# An antibody Fv against a response regulator domain

Target, a response regulatory domain-containing protein from Pseudomonadota: MRILLVDDDPFMLSMLADMLEDLGQLNVRSESDARQALLVLPQYRPDLLVCDLSMPEMDGIEFLRKAADSHFGGTVALLSGMDAGIRQAAETLARAHGLTLLGTIAKPATPAALAELLTQAAARRAG

Starting Fv: VH: EVQLQESGPSLVKPSQTLSLTCSVTGVSITGRLQNWIRKFPGNKFEYMGYIWNERSTLYNPSLKSRISFTRDTSKNQFYLKLNSVTTEDTATYYCAILPIPIWGAGTTVTVSS VL: DVVMTQSPVSLPVSLGDQASISCRSSQSLLLFFGFAYLHWFLQKPGQSPKLLIYKVSRRKSGVPDRFSGSGSGTDFTFKISRVEAEDLGVYFCFQSNDPPITFGGGTKLEIK

Here is the predicted structure of the unmutated complex.
């Protein structure tokens, strides 16, 4: 399974990648710039895109809309802050653009939440 | 096996620029925090900062007017430049990959007239 | 910045003794993933830092099982169950939870 992480904080990217590696995921790519991540999508072709909602220059909703416009065919999970209303709005917009959304993970994320997300992503990939 | 090795001068005169290279084998520097750390006489460590890529760096505020990091992904190397050194910059300099620390062997730099 | 306070500064032991070193952070190191990024290394004169314990309690491959780490939140402990001559040197904790990365002041493990 190929995973793409998109978050403007390199320290957060490094920690998420380390955690996914602990959970057995060996194909993880990190991008700290949303525009670069959009260029990477067609080449890397991730099975799972994990995207932060709060990024400068291009928030996660705008990023996901552009990913859908590029015919991204994988699954999506959102990393968000604590505001449930913002998370719900992001979920609604992602689905409206035809993305396969597995859900949102509140920051701070737990190992159990990430493991469940990976199980759901693996199940969707298989069929 | 991942290995990091620092290289550069062992002696630099005050007011000159210190330039160090970190050569990395066994893993790509792309997608990892590429860090510089120094140890002063007396067992005091100081984090100097990291480079993530050409647009994303973090510098220790006490050094930010004098320090810069660059990298060359084709050579799998990253670099430290520290301007206007004084004798207080005498230290052992280490490069490192984080968040699980992998350190170089260190290179001792003396700043002396 | 997260301040790391390490104690004791010097720890005299006899060979075969248990050694215990404390590291305290100025703020909690509990993060999203249930692991604190708090690490322990040994440095001997003229040698590179040798990572012993990472993420609080995980022993690096090749490190003997007489070395252990524990703790959470702000309080962390490193132990050697039976000190051997090769264990002498200066031990450091450091955290990579929050930039900037910060270090304890070191603990010199030495013979009584």

## The site

The site centred on a target helix running from P10 to D22, largely hydrophobic (F11, M12, M15, L16, M19) with acidic D18 and D22 toward its end. It was flanked by S30 to D33 and by the K107 to T110 loop. Binder residues are labelled heavy or light and numbered sequentially along each chain; unlabelled residues are the target's.

None of these antibodies was made or assayed, and all structures and binding outcomes are predictions.

## Light CDR1 and the pocket around F11

Trial 1 changed light F to Y at position 32 and light N to T at position 97. Light F32 had rested against M12 and P108, while light N97 grazed F11 and M15. The variant showed improved predicted binding over the starting Fv and became the current lead. Light Y32 only brushed P108 and A109, and light T97 stayed marginal, but light F33 gained M12 and light F35 gained P111. The loop may have settled better as a whole, though neither substitution was tested alone.

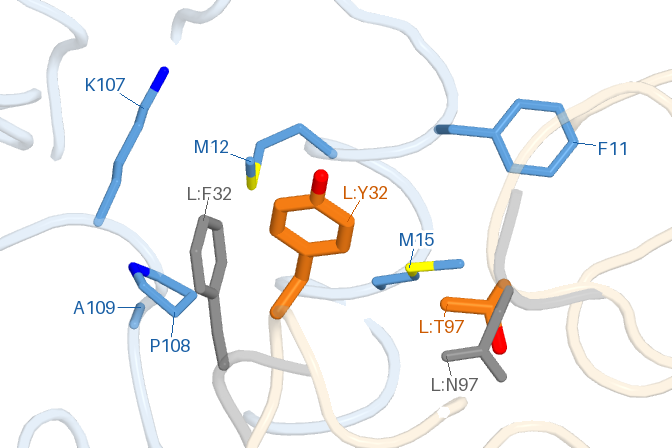
Light F to Y at position 32 and N to T at position 97 near F11, M12, M15 and P108, with old side chains gray, new ones orange and target residues blue. Only one of the repeated predictions is pictured each time, with dashes for its possible hydrogen bonds; the discussion ignores those that don't recur across predictions.

Trial 2 changed heavy Y to D at position 50 and heavy R to K at position 55. The tyrosine had covered P10 and F11, and the arginine had formed a salt bridge with D33. With these substitutions, the Fv was predicted to grip the target far worse than the current lead. Heavy D50 kept only F11, heavy K55 hardly reached D33, and light I101 lost F11. A carboxylate beside a nonpolar patch was probably costly, and the lost salt bridge may have contributed.

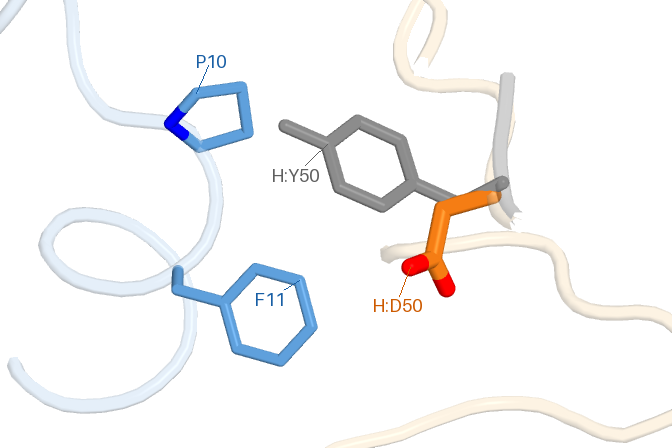
Heavy Y to D at position 50, with target P10 and F11.

Trial 3 changed light G to A at position 34 and light S to T at position 96. The glycine had made no stable contact, and the serine had skimmed F11 and M15. Set against the current lead, the variant's computed binding was judged better, and both substitutions were kept. Light A34 lay against T110, both it and light Y32 formed backbone-to-backbone hydrogen bonds with A109, and light Y32 now met M12 and M15. Light T96 remained peripheral. Alanine, being less flexible than glycine, may have steadied the loop for this pairing.

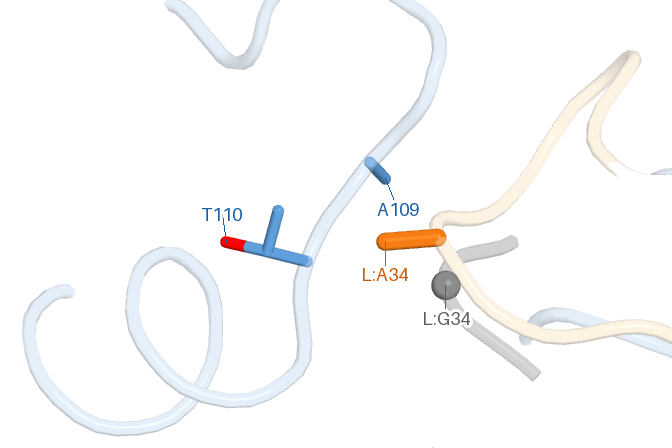
Light G to A at position 34, with target A109 and T110.

Trial 4 changed light Y to D at position 32 and light Y to F at position 37. Light Y32 had contacted M12, M15 and A109; light Y37 had leaned on M15 and D18, hydrogen bonding to D18 and the M15 backbone. The variant showed reduced binding in the model and was dropped. Light D32 kept M12 and the A109 bond but sat near the like charge of D9, and light F37 kept its packing without the hydrogen bonds. Repulsion and the missing hydroxyl were both plausible causes.

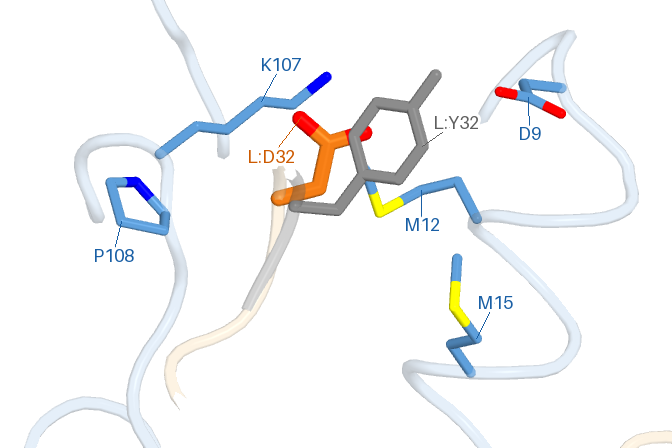
Light Y to D at position 32, with target D9, M12 and M15.

Trial 5 changed light F to Q at position 35 and light D to Q at position 98. The phenylalanine had touched M19 and P111, while the aspartate had no lasting partner. With the glutamines, the Fv was expected to grip the target better, and it became the current lead. Light Q35 made no stable contact and light Q98 only grazed F11, so the contacts did not explain the gain. Removing a negative charge facing an acidic target may have helped.

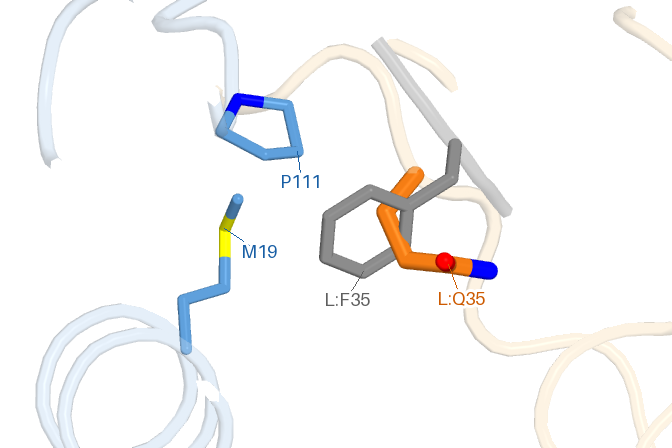
Light F to Q at position 35, with target M19 and P111.

Trial 6 changed light Y to F at position 37 and light I to M at position 101. The tyrosine had hydrogen bonded to M15 and D18, and the isoleucine had sat against F11. Compared with the current lead, predicted binding was judged worse. Light F37 again lacked the hydrogen bonds. Light M101 still met F11, but heavy Y50 lost P10 and F11, and heavy R55 lost D33. This again suggested a role for the hydroxyl, although methionine may also have disturbed the pocket around F11.

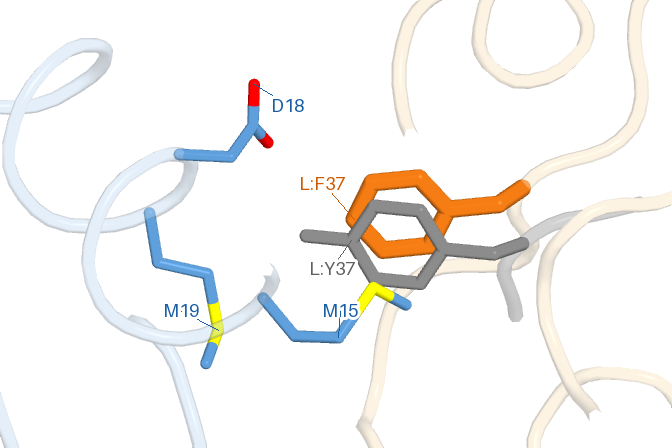
Light Y to F at position 37, with target M15, D18 and M19.

## The CDR2 loops and the edges of the site

Trial 7 changed heavy W to L at position 52 and light I to Q at position 101. The tryptophan had spanned P10, L13 and S30 and hydrogen bonded to S32; the isoleucine had contacted F11. The variant showed greatly reduced predicted binding. Heavy L52 reached only P10, and light Q101 put a polar amide against F11. Either the uncompensated loss of the indole's contacts or a more polar pocket could have been responsible.

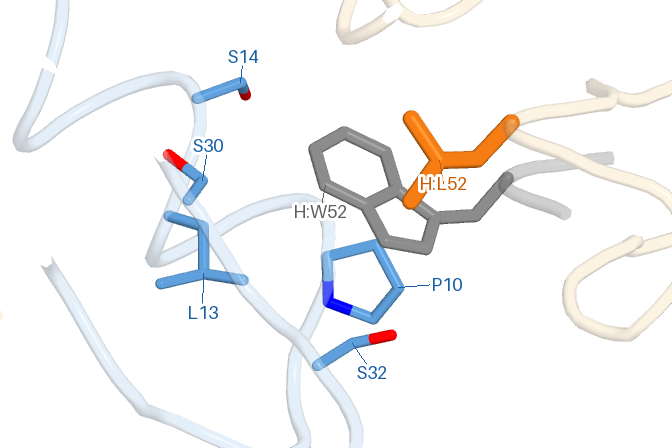
Heavy W to L at position 52, with target P10, L13, S30 and S32.

Trial 8 changed light K to L at position 55 and light T back to S at position 96. The lysine had formed salt bridges with D18 and D22, and the threonine had brushed F11 and M15. With this pair, the modelled Fv gripped the target worse than the current lead. Light L55 found no partner, light S96 stayed marginal, and light Y37 lost its hydrogen bonds and its packing against D18. The lysine probably both complemented the acidic patch and helped organize it around light Y37.

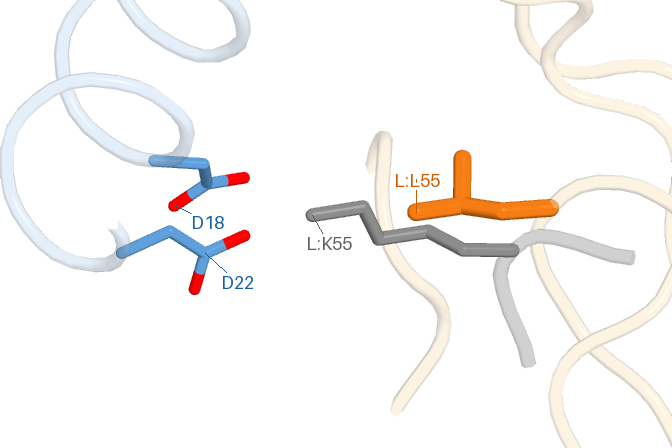
Light K to L at position 55, with target D18 and D22.

Trial 9 changed light F to I at position 33 and light R to D at position 58. The phenylalanine had nestled among M12, M15, L16, M19 and A109, and the arginine had paired with D22. Weighed against the current lead, computed binding was judged about equivalent, and the lead stood. Light I33 kept the helix contacts but not A109, and light D58 touched nothing consistently. Heavy L33 lost S14, and light Y37 lost its bond to M15. Isoleucine apparently supplied enough hydrophobic surface, and the light R58 salt bridge seemed dispensable.

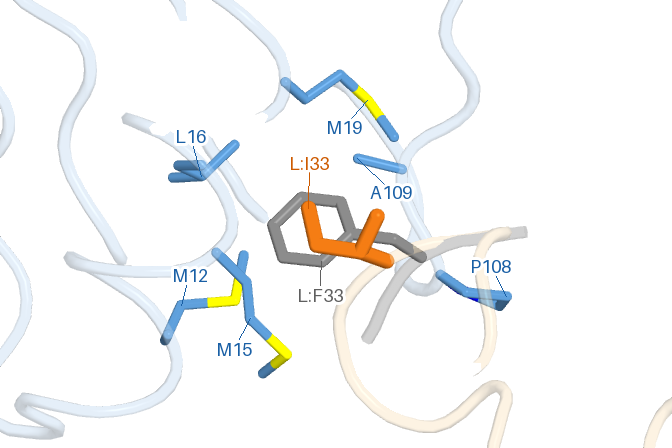
Light F to I at position 33, with target M12, M15, L16 and M19.

## The methionine face and the S32 flank

Trial 10 changed light Y to S at position 32 and light P to N at position 99. In the current lead, the tyrosine hydrogen bonded to D9 besides contacting M12, M15 and A109, and the proline lay against F11. The variant showed sharply reduced binding in the prediction. Light S32 had no stable contact. Light N99 still met F11, but heavy Y50 lost it, and light Y37 lost its M15 hydrogen bond. Serine was probably too small to reach the helix, and replacing proline may have loosened the F11 pocket.

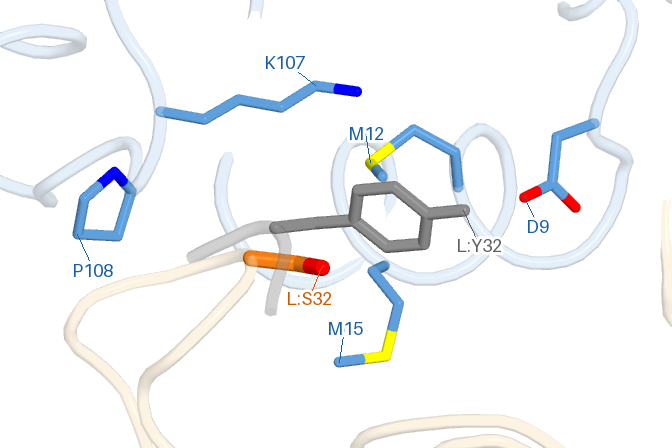
Light Y to S at position 32, with target D9, M12 and M15.

Trial 11 changed heavy W to T at position 52 and heavy S to Q at position 56. The tryptophan had engaged P10, L13, S30 and S32, while the serine skimmed P10 and S32. With both, the Fv was predicted to grip about as well as the current lead, which was retained. Heavy T52 touched only P10, and the heavy R55 salt bridge and some helix packing disappeared. However, heavy Q56 and heavy E54 now hydrogen bonded to S32. These bonds may have offset the losses, even with heavy E54 near the like charge of E31.

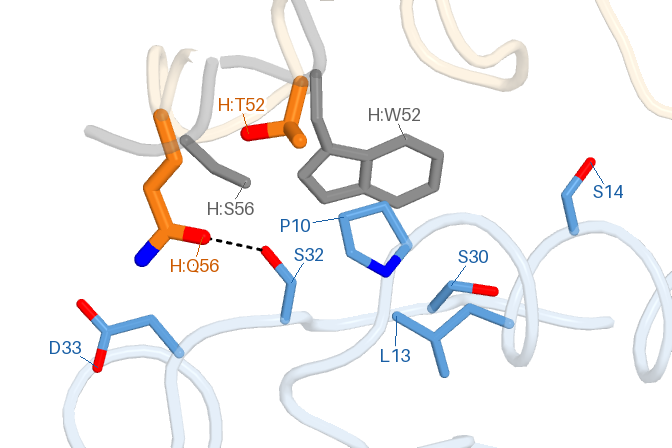
Heavy W to T at position 52 and S to Q at position 56, with target P10, L13, S30, S32 and D33.

Trial 12 changed light F to H at position 33 and light Y to L at position 37. The phenylalanine had covered the hydrophobic face from M12 to M19, and the tyrosine had bonded to M15 and D18. Against the current lead, modelled binding was judged far worse. Light H33 kept only M15 and M19, light L37 kept only M15, and light A34 lost its backbone bond with A109. A more polar ring and the loss of the tyrosine likely weakened the loop's hold together.

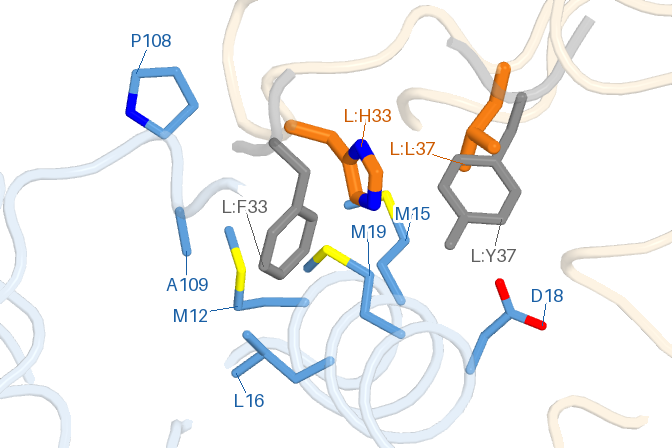
Light F to H at position 33 and Y to L at position 37, with target M12, M15, L16, D18 and M19.

Trial 13 changed heavy Y to I at position 50 and light Y back to F at position 32. The heavy tyrosine had touched P10 and F11, and the light one D9, M12, M15 and A109. The variant showed reduced computed binding. Heavy I50 lost P10, while light F32 gave up only the D9 hydrogen bond. Heavy W52 also lost its bond to S32, and heavy R55 its salt bridge. The smaller heavy residue may have unsettled its loop, but that could not be separated from the missing light-chain hydroxyl.

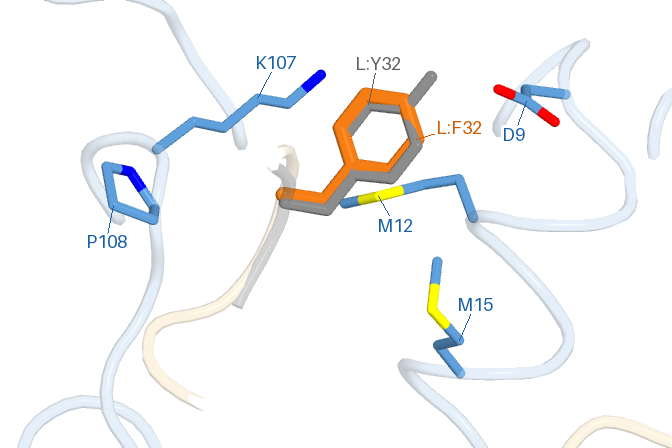
Light Y to F at position 32, with target D9, M12 and M15.

Trial 14 changed heavy W to S at position 52 and heavy R to G at position 55. The tryptophan had reached P10, L13, S30 and S32, and the arginine had paired with D33. With these smaller residues, the expected grip was about the same, and the current lead stayed. Heavy S52 kept only P10, heavy G55 had no partner, and heavy CDR3 lost contact with M15 and D18. Heavy E54 again bonded to S32. A small polar residue at heavy 52 may have allowed this alternative, which had not appeared with leucine.

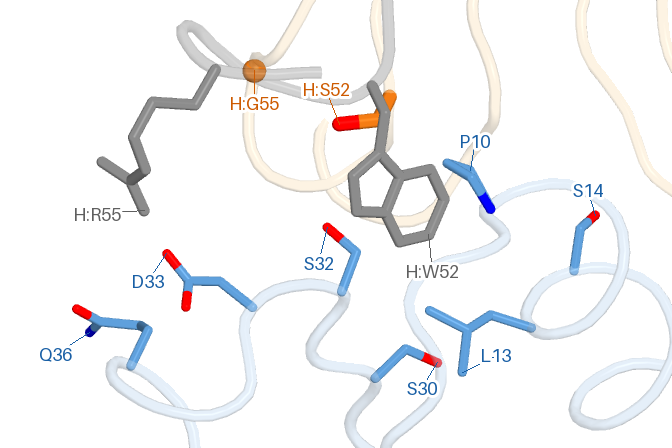
Heavy W to S at position 52 and R to G at position 55, with target P10, S30, S32 and D33.

Trial 15 changed heavy P to F at position 99 and light Y to R at position 32. The proline had rested on S14 and M15, and the tyrosine had engaged D9, M12, M15 and A109. Beside the current lead, the variant's predicted binding was judged far worse. Heavy F99 added F11 and light R32 formed a salt bridge with D9, but the arginine lost M12 and the A109 bond. Heavy L33 lost P10 and S14, and heavy I100 lost D18. The bulky ring may have displaced its neighbours, and the new contacts apparently did not repay the losses.

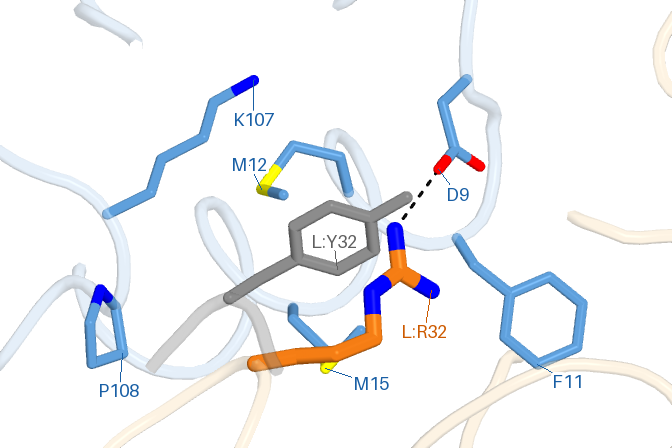
Light Y to R at position 32, with target D9, F11, M12 and M15.

## The whole interface

The best design came from trial 5 and was predicted to bind far better than the starting Fv, with a confidently modelled interface. It carried light Y32, A34, Q35, T96, T97 and Q98, and an unchanged heavy chain.

Final Fv: VH: EVQLQESGPSLVKPSQTLSLTCSVTGVSITGRLQNWIRKFPGNKFEYMGYIWNERSTLYNPSLKSRISFTRDTSKNQFYLKLNSVTTEDTATYYCAILPIPIWGAGTTVTVSS VL: DVVMTQSPVSLPVSLGDQASISCRSSQSLLLYFAQAYLHWFLQKPGQSPKLLIYKVSRRKSGVPDRFSGSGSGTDFTFKISRVEAEDLGVYFCFQTTQPPITFGGGTKLEIK

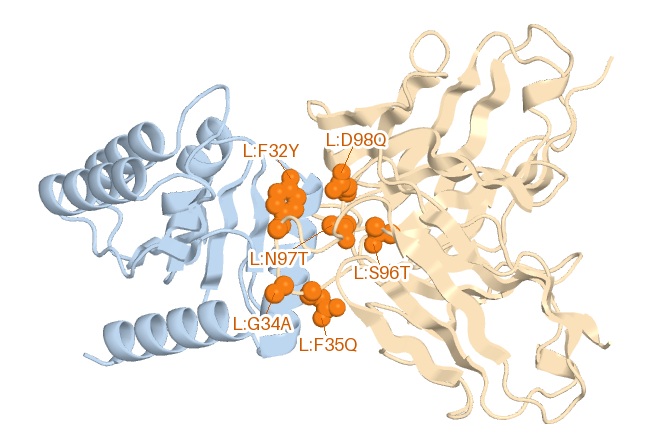
The final complex, with the target pale blue, the binder pale orange and side chains that differ from the start as orange spheres.

Because substitutions came in pairs, preferences at single positions remained inferences. The predictions favored a light CDR1 that covered the methionine face and paired with the A109 backbone: tyrosine at light 32, a hydrophobic phenylalanine or isoleucine at light 33, and alanine at light 34. At the acidic end of the helix they favored the hydroxyl of light Y37 and the positive charge of light K55. Around F11 they favored aromatic heavy Y50 with nonpolar light P99 and light I101, and a compact proline at heavy 99 nearby.

The edges were more tolerant. Variants lacking heavy R55 or light R58 held level, as did those with serine or threonine at heavy 52, where other residues bonded to S32. The predictions argued against polar or charged residues in the F11 pocket or at light 33, an acid near D9, added bulk at heavy 99, and giving up light Y32, light Y37 or light K55.